# Editing a minibinder against a Mucilaginibacter TonB family protein

The target is a TonB family protein from Mucilaginibacter, possibly a single domain of it. All structures and binding outcomes here are computational estimates, and none has been measured.

Target sequence: MLAENGNGIAILYSNDFKSVVGTGPIKDGLKDGAWNGSLNDTLRYEATYKSGNVIKGNGYAKSGNKYPFNMEYTVPEFMGGLNKFGSYLAKSIVYPPEARNHNIQGRAILTFTVNRLGILHDIHCVQGNEILAEEALRVIRLSPPWKPATSYGITVDAIYSVPISFSLAYEN

Starting binder, 74 residues: MKKLKKARVSLTDEYIYPVVSFKHGGYYYIIVLNAKGKPLLVRKFDAETGELVEEEEYPDDDDEDDNFDAFINQ

The two are predicted to dock like this:
């Protein structure tokens, strides 16, 4: 008999049903216990789940290298997090004199790829005043490497989109 | 003439958040982050068909004193 009341062994298939991408226990409809998966020619993983959440696991690259993880994925981040990224921007951005003189304020929305080494590529402004955006782009191009995103412990490319707001405050 | 003013740059605005996208587990993820870098919304798209297959919202921590504020000394 198949699984009863949301318990049993699950087999996860690719969308075309030509391959198995994961298998493991299900308890109360949630992943629970030891799971194994193969997501492509270059990635295999094993993981322990409790109530649908990963506790720990290992990703295996094609090289055979083992990458431990306790989250299925992580997002890219500036070293030290958003607070440190903000500090970097505050120290590095020079409010453009023309923008200051004409009281030009607002936000620039930038997008870029964080690669597997944490290096930023394909840096673009998708929205914002040209003068503000040009300075934001200059500073982002000078960024130190970021912590890359991971999938099953293995680094992957990610696209990051961020609003950077420029404002002026006058003191009496 | 006005006195020299402080200039400010910030990473988040009340209405706009950072967004991240990447591949994981045969899906494309689009994740909206709060000012602390924590997920607010996770959308999962089938990488082959582009179909939205799952979406989860997370509570925003109202207790956050860690919004980025910075001043540029000029």
């Amino acid at each position: 008999m198949l699984a009863e009341n949301g318990n049993g062994i699950a087999i996860l298939y690719s969308n075309d049903f030509k391959s198995v991408v994961g298998t493991g226990p299900i308890k109360d409809g949630l992943k629970d216990g030891a799971w194994n998966g193969s997501l492509n020619d270059t990635l295999r993983y094993e993981a322990t789940y409790k109530s649908g959440n990963v506790i720990k696991g290992n990703g295996y690259a094609k090289s055979g290298n083992k990458y431990p993880f306790n989250m299925e994925y992580t997002v890219p981040e500036f070293m030290g997090g958003l607070n440190k990224f903000g500090s970097y921007l505050a120290k590095s951005i020079v409010y453009p004199p023309e923008a200051r003189n004409h009281n030009i304020q607002g936000r620039a929305i930038l997008t870029f790829t964080v690669n597997r080494l944490g290096i930023l590529h394909d840096i673009h402004c998708v929205q914002g005043n040209e003068i503000l955006a040009e300075e934001a782009l200059r500073v982002i191009r000078l960024s130190p490497p970021w912590k890359p995103a991971t999938s099953y412990g293995i680094t992957v490319d990610a696209i990051y989109s961020v609003p950077i707001s420029f404002s002026l405050a006058y003191e009496n | 003439m006005k006195k020299l003013k402080k200039a400010r740059v910030s990473l988040t605005d009340e209405y706009i958040y950072p967004v991240v996208s990447f591949k994981h587990g045969g899906y494309y993820y689009i994740i909206v982050l709060n000012a602390k870098g924590k997920p607010l919304l996770v959308r999962k798209f089938d990488a082959e068909t582009g179909e939205l297959v799952e979406e989860e919202e997370y509570p925003d921590d109202d207790d956050e004193d860690d919004n980025f504020d910075a001043f540029i000394n000029q």

The binder's first strand pairs with the target's strand at Ile159 and Ser161, while its Phe22, His24, Tyr29 and Ile31 gather around target Tyr73. Its first helix makes backbone hydrogen bonds along target Ser165 to Ala169, and both binder helices reach the target's helical face around Gly86. Each variant is made from, and compared with, the best design so far, called the incumbent.

Variant 1. Phe22Gln replaces a first-strand ring that rests against target Tyr73 and Ala158. The variant is predicted to bind far more loosely, and the starting design stays. The glutamine keeps Ala158 and hydrogen-bonds to the backbone of target Thr74, but gives up Tyr73. In this setting, the new bond apparently cannot repay the lost aromatic packing.

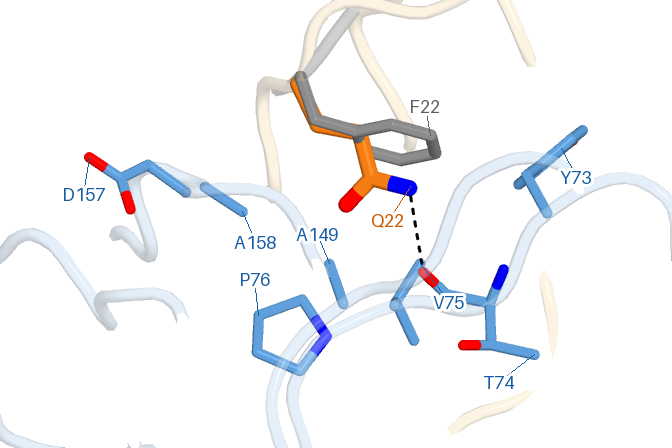
Phe22Gln near target Tyr73, Thr74 and Ala158, with the old side chain gray, the new one orange and target residues blue. In every panel, a dashed line is a polar contact in that particular model; only those that persist from model to model count as bonds in the text.

Variant 2. Leu4Asp/Tyr17Ile/Val19Asn alters a helix residue grazing target Arg100, a loop residue grazing target Ser161 and Pro163, and a strand residue backbone-bonded to Ser161. Together, the edits are predicted to weaken binding and are dropped. The backbone bond survives, but binder Val9 leaves target Ile93 and Phe166. Asparagine favors strands less than valine does, though no single edit can be blamed.

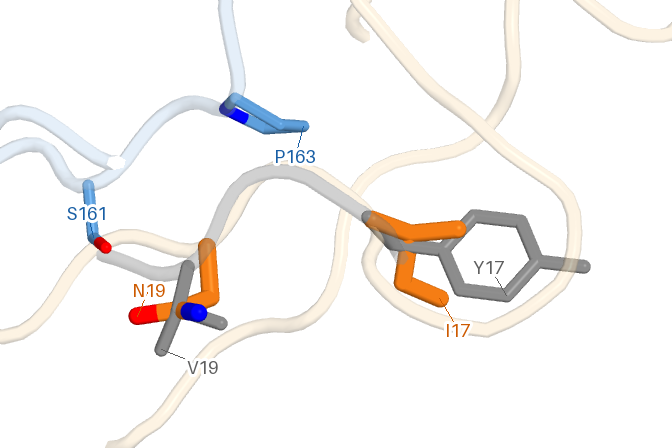
Val19Asn and Tyr17Ile beside target Ser161 and Pro163.

Variant 3. Tyr17Arg changes only that loop residue at the fringe of target Ser161 and Pro163. The computed outcome is a gain, making this the incumbent. Arginine touches the same residues just as lightly, while binder Val9 trades target Phe166 for Ala90. These contacts do not explain the improvement.

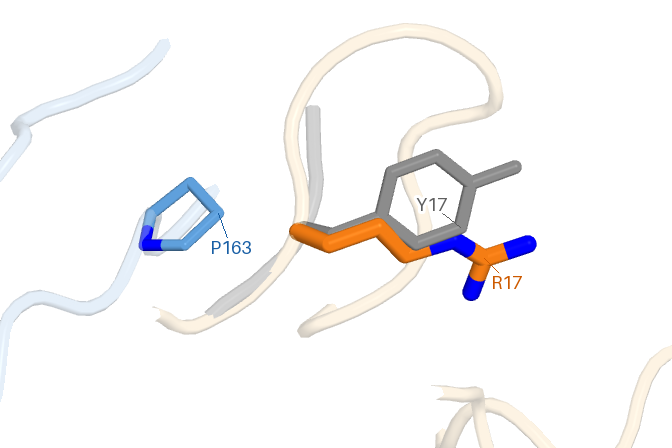
Tyr17Arg beside target Pro163.

Variant 4. Arg8Leu edits a first-helix residue whose backbone bonds to target Ser167. Predicted affinity improves, and the edit is carried forward. Leucine packs against target Ile159 and Ser161 instead, and binder Lys5, Val9 and Leu11 lose contacts, suggesting that the helix has moved. A nonpolar side chain probably suits the exposed face of this target strand.

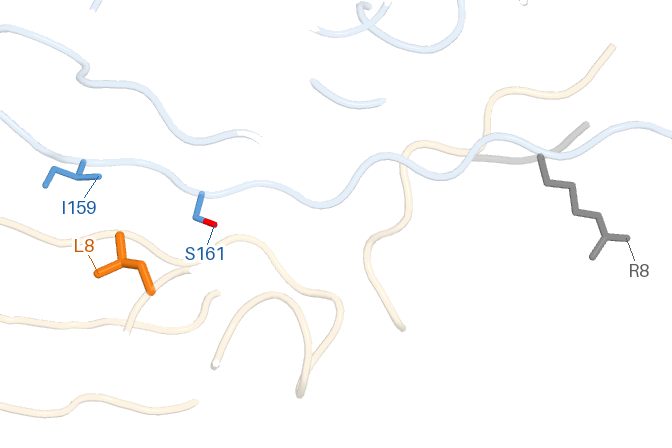
Arg8Leu near target Ile159 and Ser161, with the old binder laid onto the new pose.

Variant 5. Gln74Glu puts a negative side chain on the binder's last residue, which brushes target Tyr95, Arg100, Ser167 and Ala169. The complex is predicted to form less readily, so the incumbent stands. Glutamate finds no steady contact, even with Arg100. Extra charge beside the terminal carboxylate may favor staying in water.

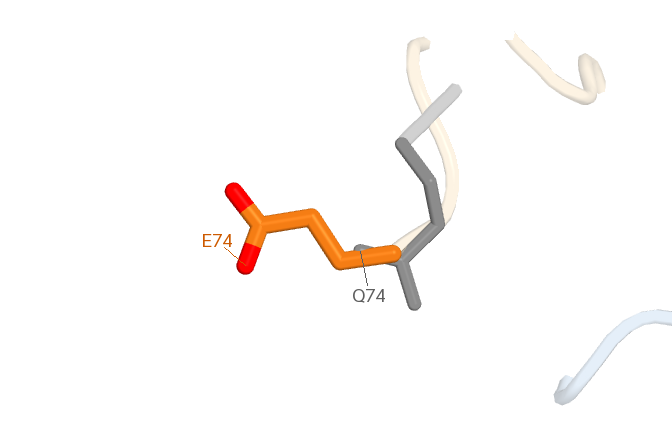
Gln74Glu, with the old binder laid onto the new pose and no target residue close enough to draw.

Variant 6. Ser21Leu/Phe22Gln/Phe68Met changes two strand residues and one in the second helix. Ser21 backbone-bonds to target Ile159, Phe22 sits against target Tyr73, Val75, Ala149 and Ala158, and Phe68 against target Leu82, Val162 and Pro163. This variant is predicted to bind more tightly and becomes the incumbent. Leu21 keeps the backbone bond and adds packing on Ile159, Gln22 bonds to the target's Thr74 backbone, and Met68 meets target Phe85 and Pro163. Covering Ile159 plausibly helps, but the credit belongs to the set, which includes an edit that lost badly alone.

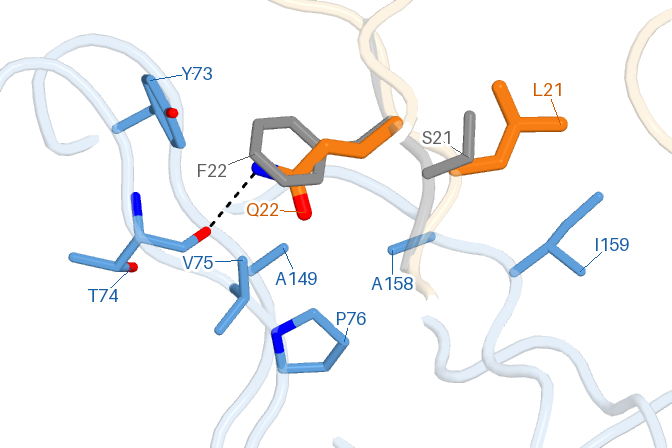
Phe22Gln and Ser21Leu among target Tyr73, Thr74, Val75, Ala158 and Ile159.

Variant 7. Arg17Gln removes the charge from a loop residue lightly touching target Leu82, Ser161 and Pro163. The edit leaves predicted binding about as it is, and arginine stays. Glutamine still skims Ser161 and Pro163, so positive charge seems unnecessary here.

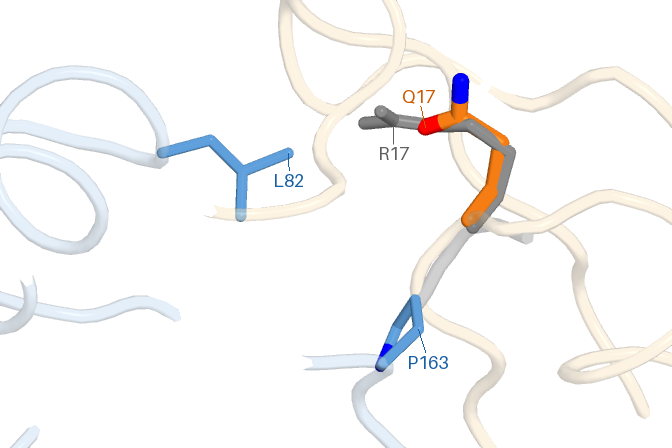
Arg17Gln near target Leu82 and Pro163.

Variant 8. Pro18Ala/Val20Tyr/Lys36Arg alters Pro18, packed against target Leu82 and Tyr160; Val20, against target Val75, Pro76 and Tyr160; and Lys36, at the edge of Leu82. The computed outcome is a large loss, and the edits are discarded. No reliable bound arrangement emerges, so the new contacts are unknown. Tyrosine may crowd valine's site and alanine may loosen the loop, but the effects cannot be separated.

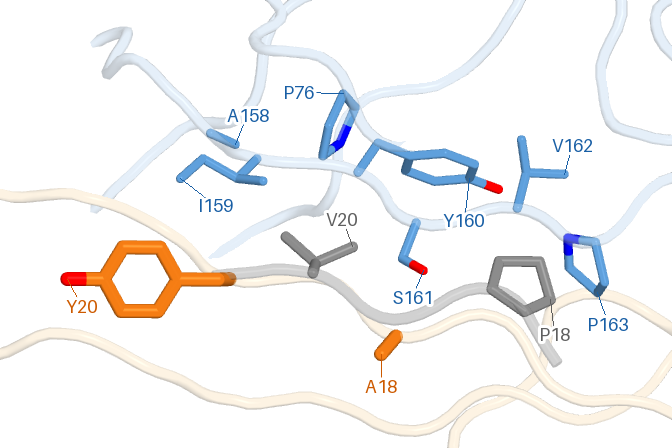
Val20Tyr and Pro18Ala near target Pro76 and Tyr160.

Variant 9. Thr12Met/Ile16Tyr/Leu21Met touches three interface residues. Thr12 hydrogen-bonds to target Ser161 and nestles against target Ile109, Val162 and Pro163; Ile16 lies on target Arg107 and Pro163; Leu21 covers target Ile159. Predicted affinity falls, and the incumbent remains. Met21 preserves leucine's contacts, but Met12 lacks the hydrogen bond and Tyr16 loses Pro163. Either loss could contribute.

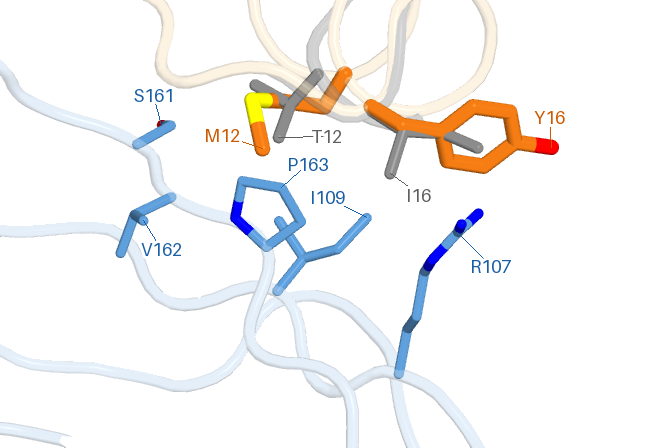
Thr12Met and Ile16Tyr among target Arg107, Ile109, Ser161 and Pro163.

Variant 10. Asn73Arg changes a tail residue that only grazes target Ser167, Leu168 and Ala169. The complex is expected to form about as readily, and the edit is not kept. Arginine merely brushes Ser167, consistent with a position that contributes little.

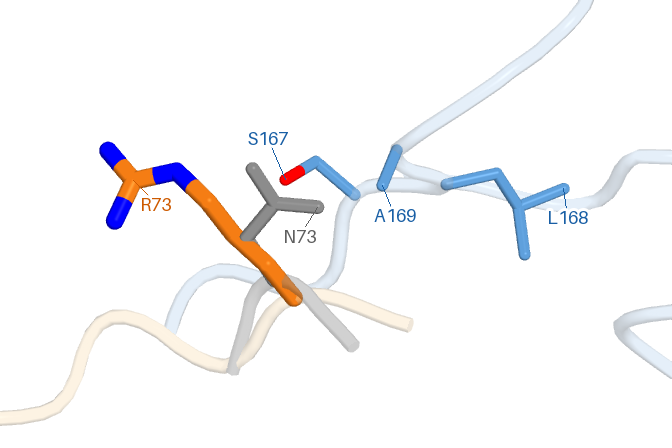
Asn73Arg near target Ser167, Leu168 and Ala169.

Variant 11. Met68Leu replaces a second-helix side chain lying against target Phe85 and Pro163. The variant is predicted to bind much like the incumbent, which stays. Leucine keeps Phe85 and exchanges Pro163 for target Leu82. This nonpolar patch seems to accept either shape.

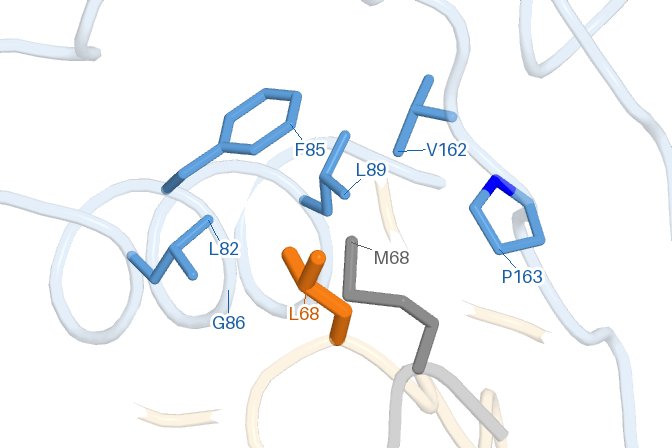
Met68Leu among target Leu82, Phe85 and Pro163.

Variant 12. Thr12Phe/Val53Tyr/Gln74Ala replaces the threonine bonded to target Ser161, a valine grazing target Asn15, and the glutamine that now bonds to the backbone of target Ile93 and Tyr95. The combination weakens predicted binding and is set aside. Phe12 loses the hydrogen bond and target Val162, while Tyr53 has no steady partner. Ala74 still touches Tyr95 and backbone-bonds to target Ser167, but glutamine's bonds are gone. As in variant 9, a bulkier residue 12 accompanies a loss, though again with other edits present.

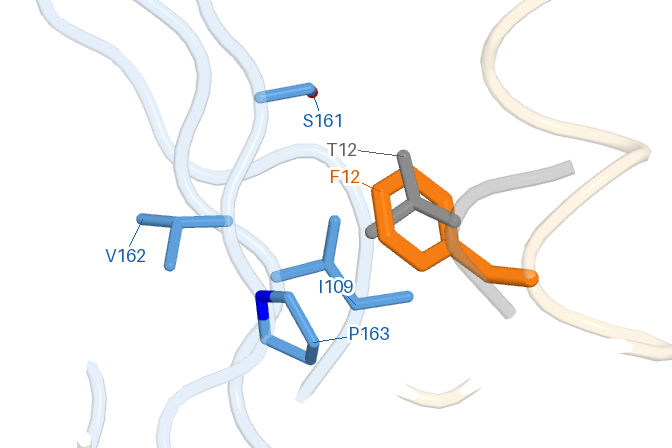
Thr12Phe among target Ile109, Ser161, Val162 and Pro163.

Variant 13. Ile72Met edits a second-helix residue in slight contact with target Phe166 and Ser167. The computed outcome is roughly a wash, so isoleucine stays. Methionine reaches target Tyr95, but binder Lys5 leaves target Ile159 and binder Phe71 leaves target Leu89. Gains and losses may cancel.

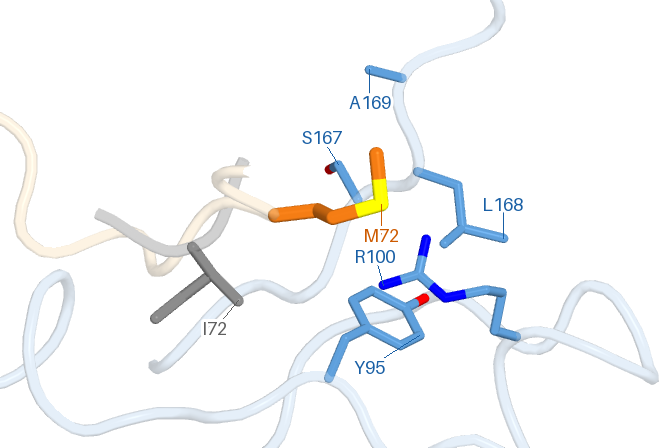
Ile72Met near target Tyr95 and Ser167, with the old binder laid onto the new pose.

Variant 14. Asp13Leu replaces a first-helix residue that leans on target Ile109 and hydrogen-bonds to target Gln127. Predicted affinity drops sharply, and the edit is rejected. The variant has no dependable binding pose. Leucine cannot make that hydrogen bond, and it removes a negative charge near target Arg107, the aspartate's salt-bridge partner in the starting design. These polar interactions probably help position the helix.

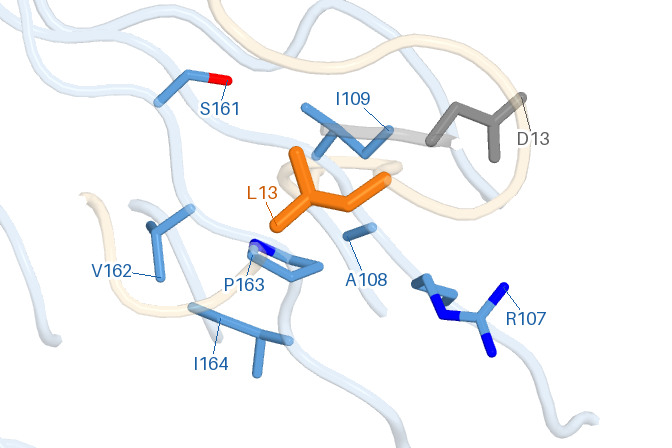
Asp13Leu near target Arg107 and Ile109, with the variant laid onto the earlier design's pose.

Variant 15. Gln22Phe restores the original ring in place of a glutamine that bonds to the target's Thr74 backbone and touches target Val75 and Ala158. The complex is predicted to form about as readily, and glutamine stays. Phenylalanine regains target Tyr73 and keeps Ala158. Glutamine is therefore unlikely to have driven the gain in variant 6, and its cost in variant 1 seems to depend on the rest of the binder.

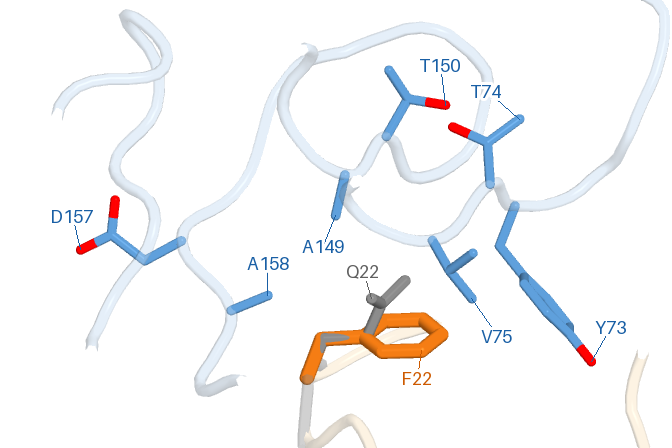
Gln22Phe among target Tyr73, Thr74, Val75 and Ala158.

The best design is variant 6, carrying Arg8Leu/Tyr17Arg/Ser21Leu/Phe22Gln/Phe68Met. It is predicted to bind far better than the start, with a confidently modelled interface.

Final binder: MKKLKKALVSLTDEYIRPVVLQKHGGYYYIIVLNAKGKPLLVRKFDAETGELVEEEEYPDDDDEDDNMDAFINQ

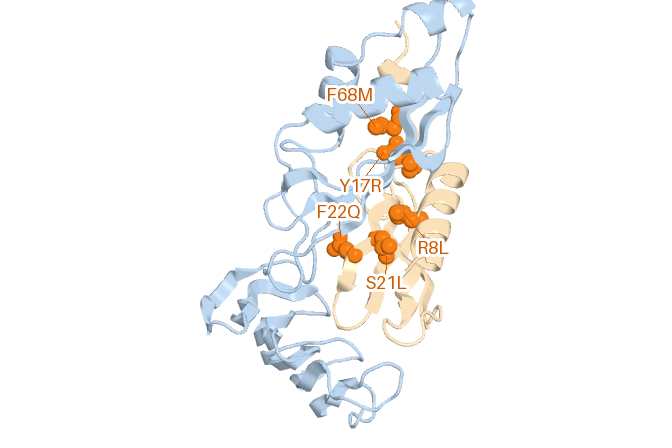
The final complex, with the target pale blue, the binder pale orange and side chains that differ from the start as orange spheres.

The predictions favor a binder that pairs its backbone with target Ile159 and Ser161 through positions 21 and 19, and covers Ile159 with nonpolar side chains such as Leu8 and Leu21. On the first helix, they favor Asp13 near target Gln127 and Arg107 and, less certainly, a small hydrogen-bonding Thr12 against target Ser161. Binder Pro18 and Val20 appear worth keeping against target Tyr160, as does methionine or leucine at 68 against target Phe85.

Binder position 17 accepts arginine or glutamine, positions 72 and 73 tolerate the edits tried, and position 22 takes glutamine or phenylalanine in the final design. The predictions argue against leucine at 13 and glutamate at 74 and, on evidence from combined edits only, against added bulk at 12, 16 and 20.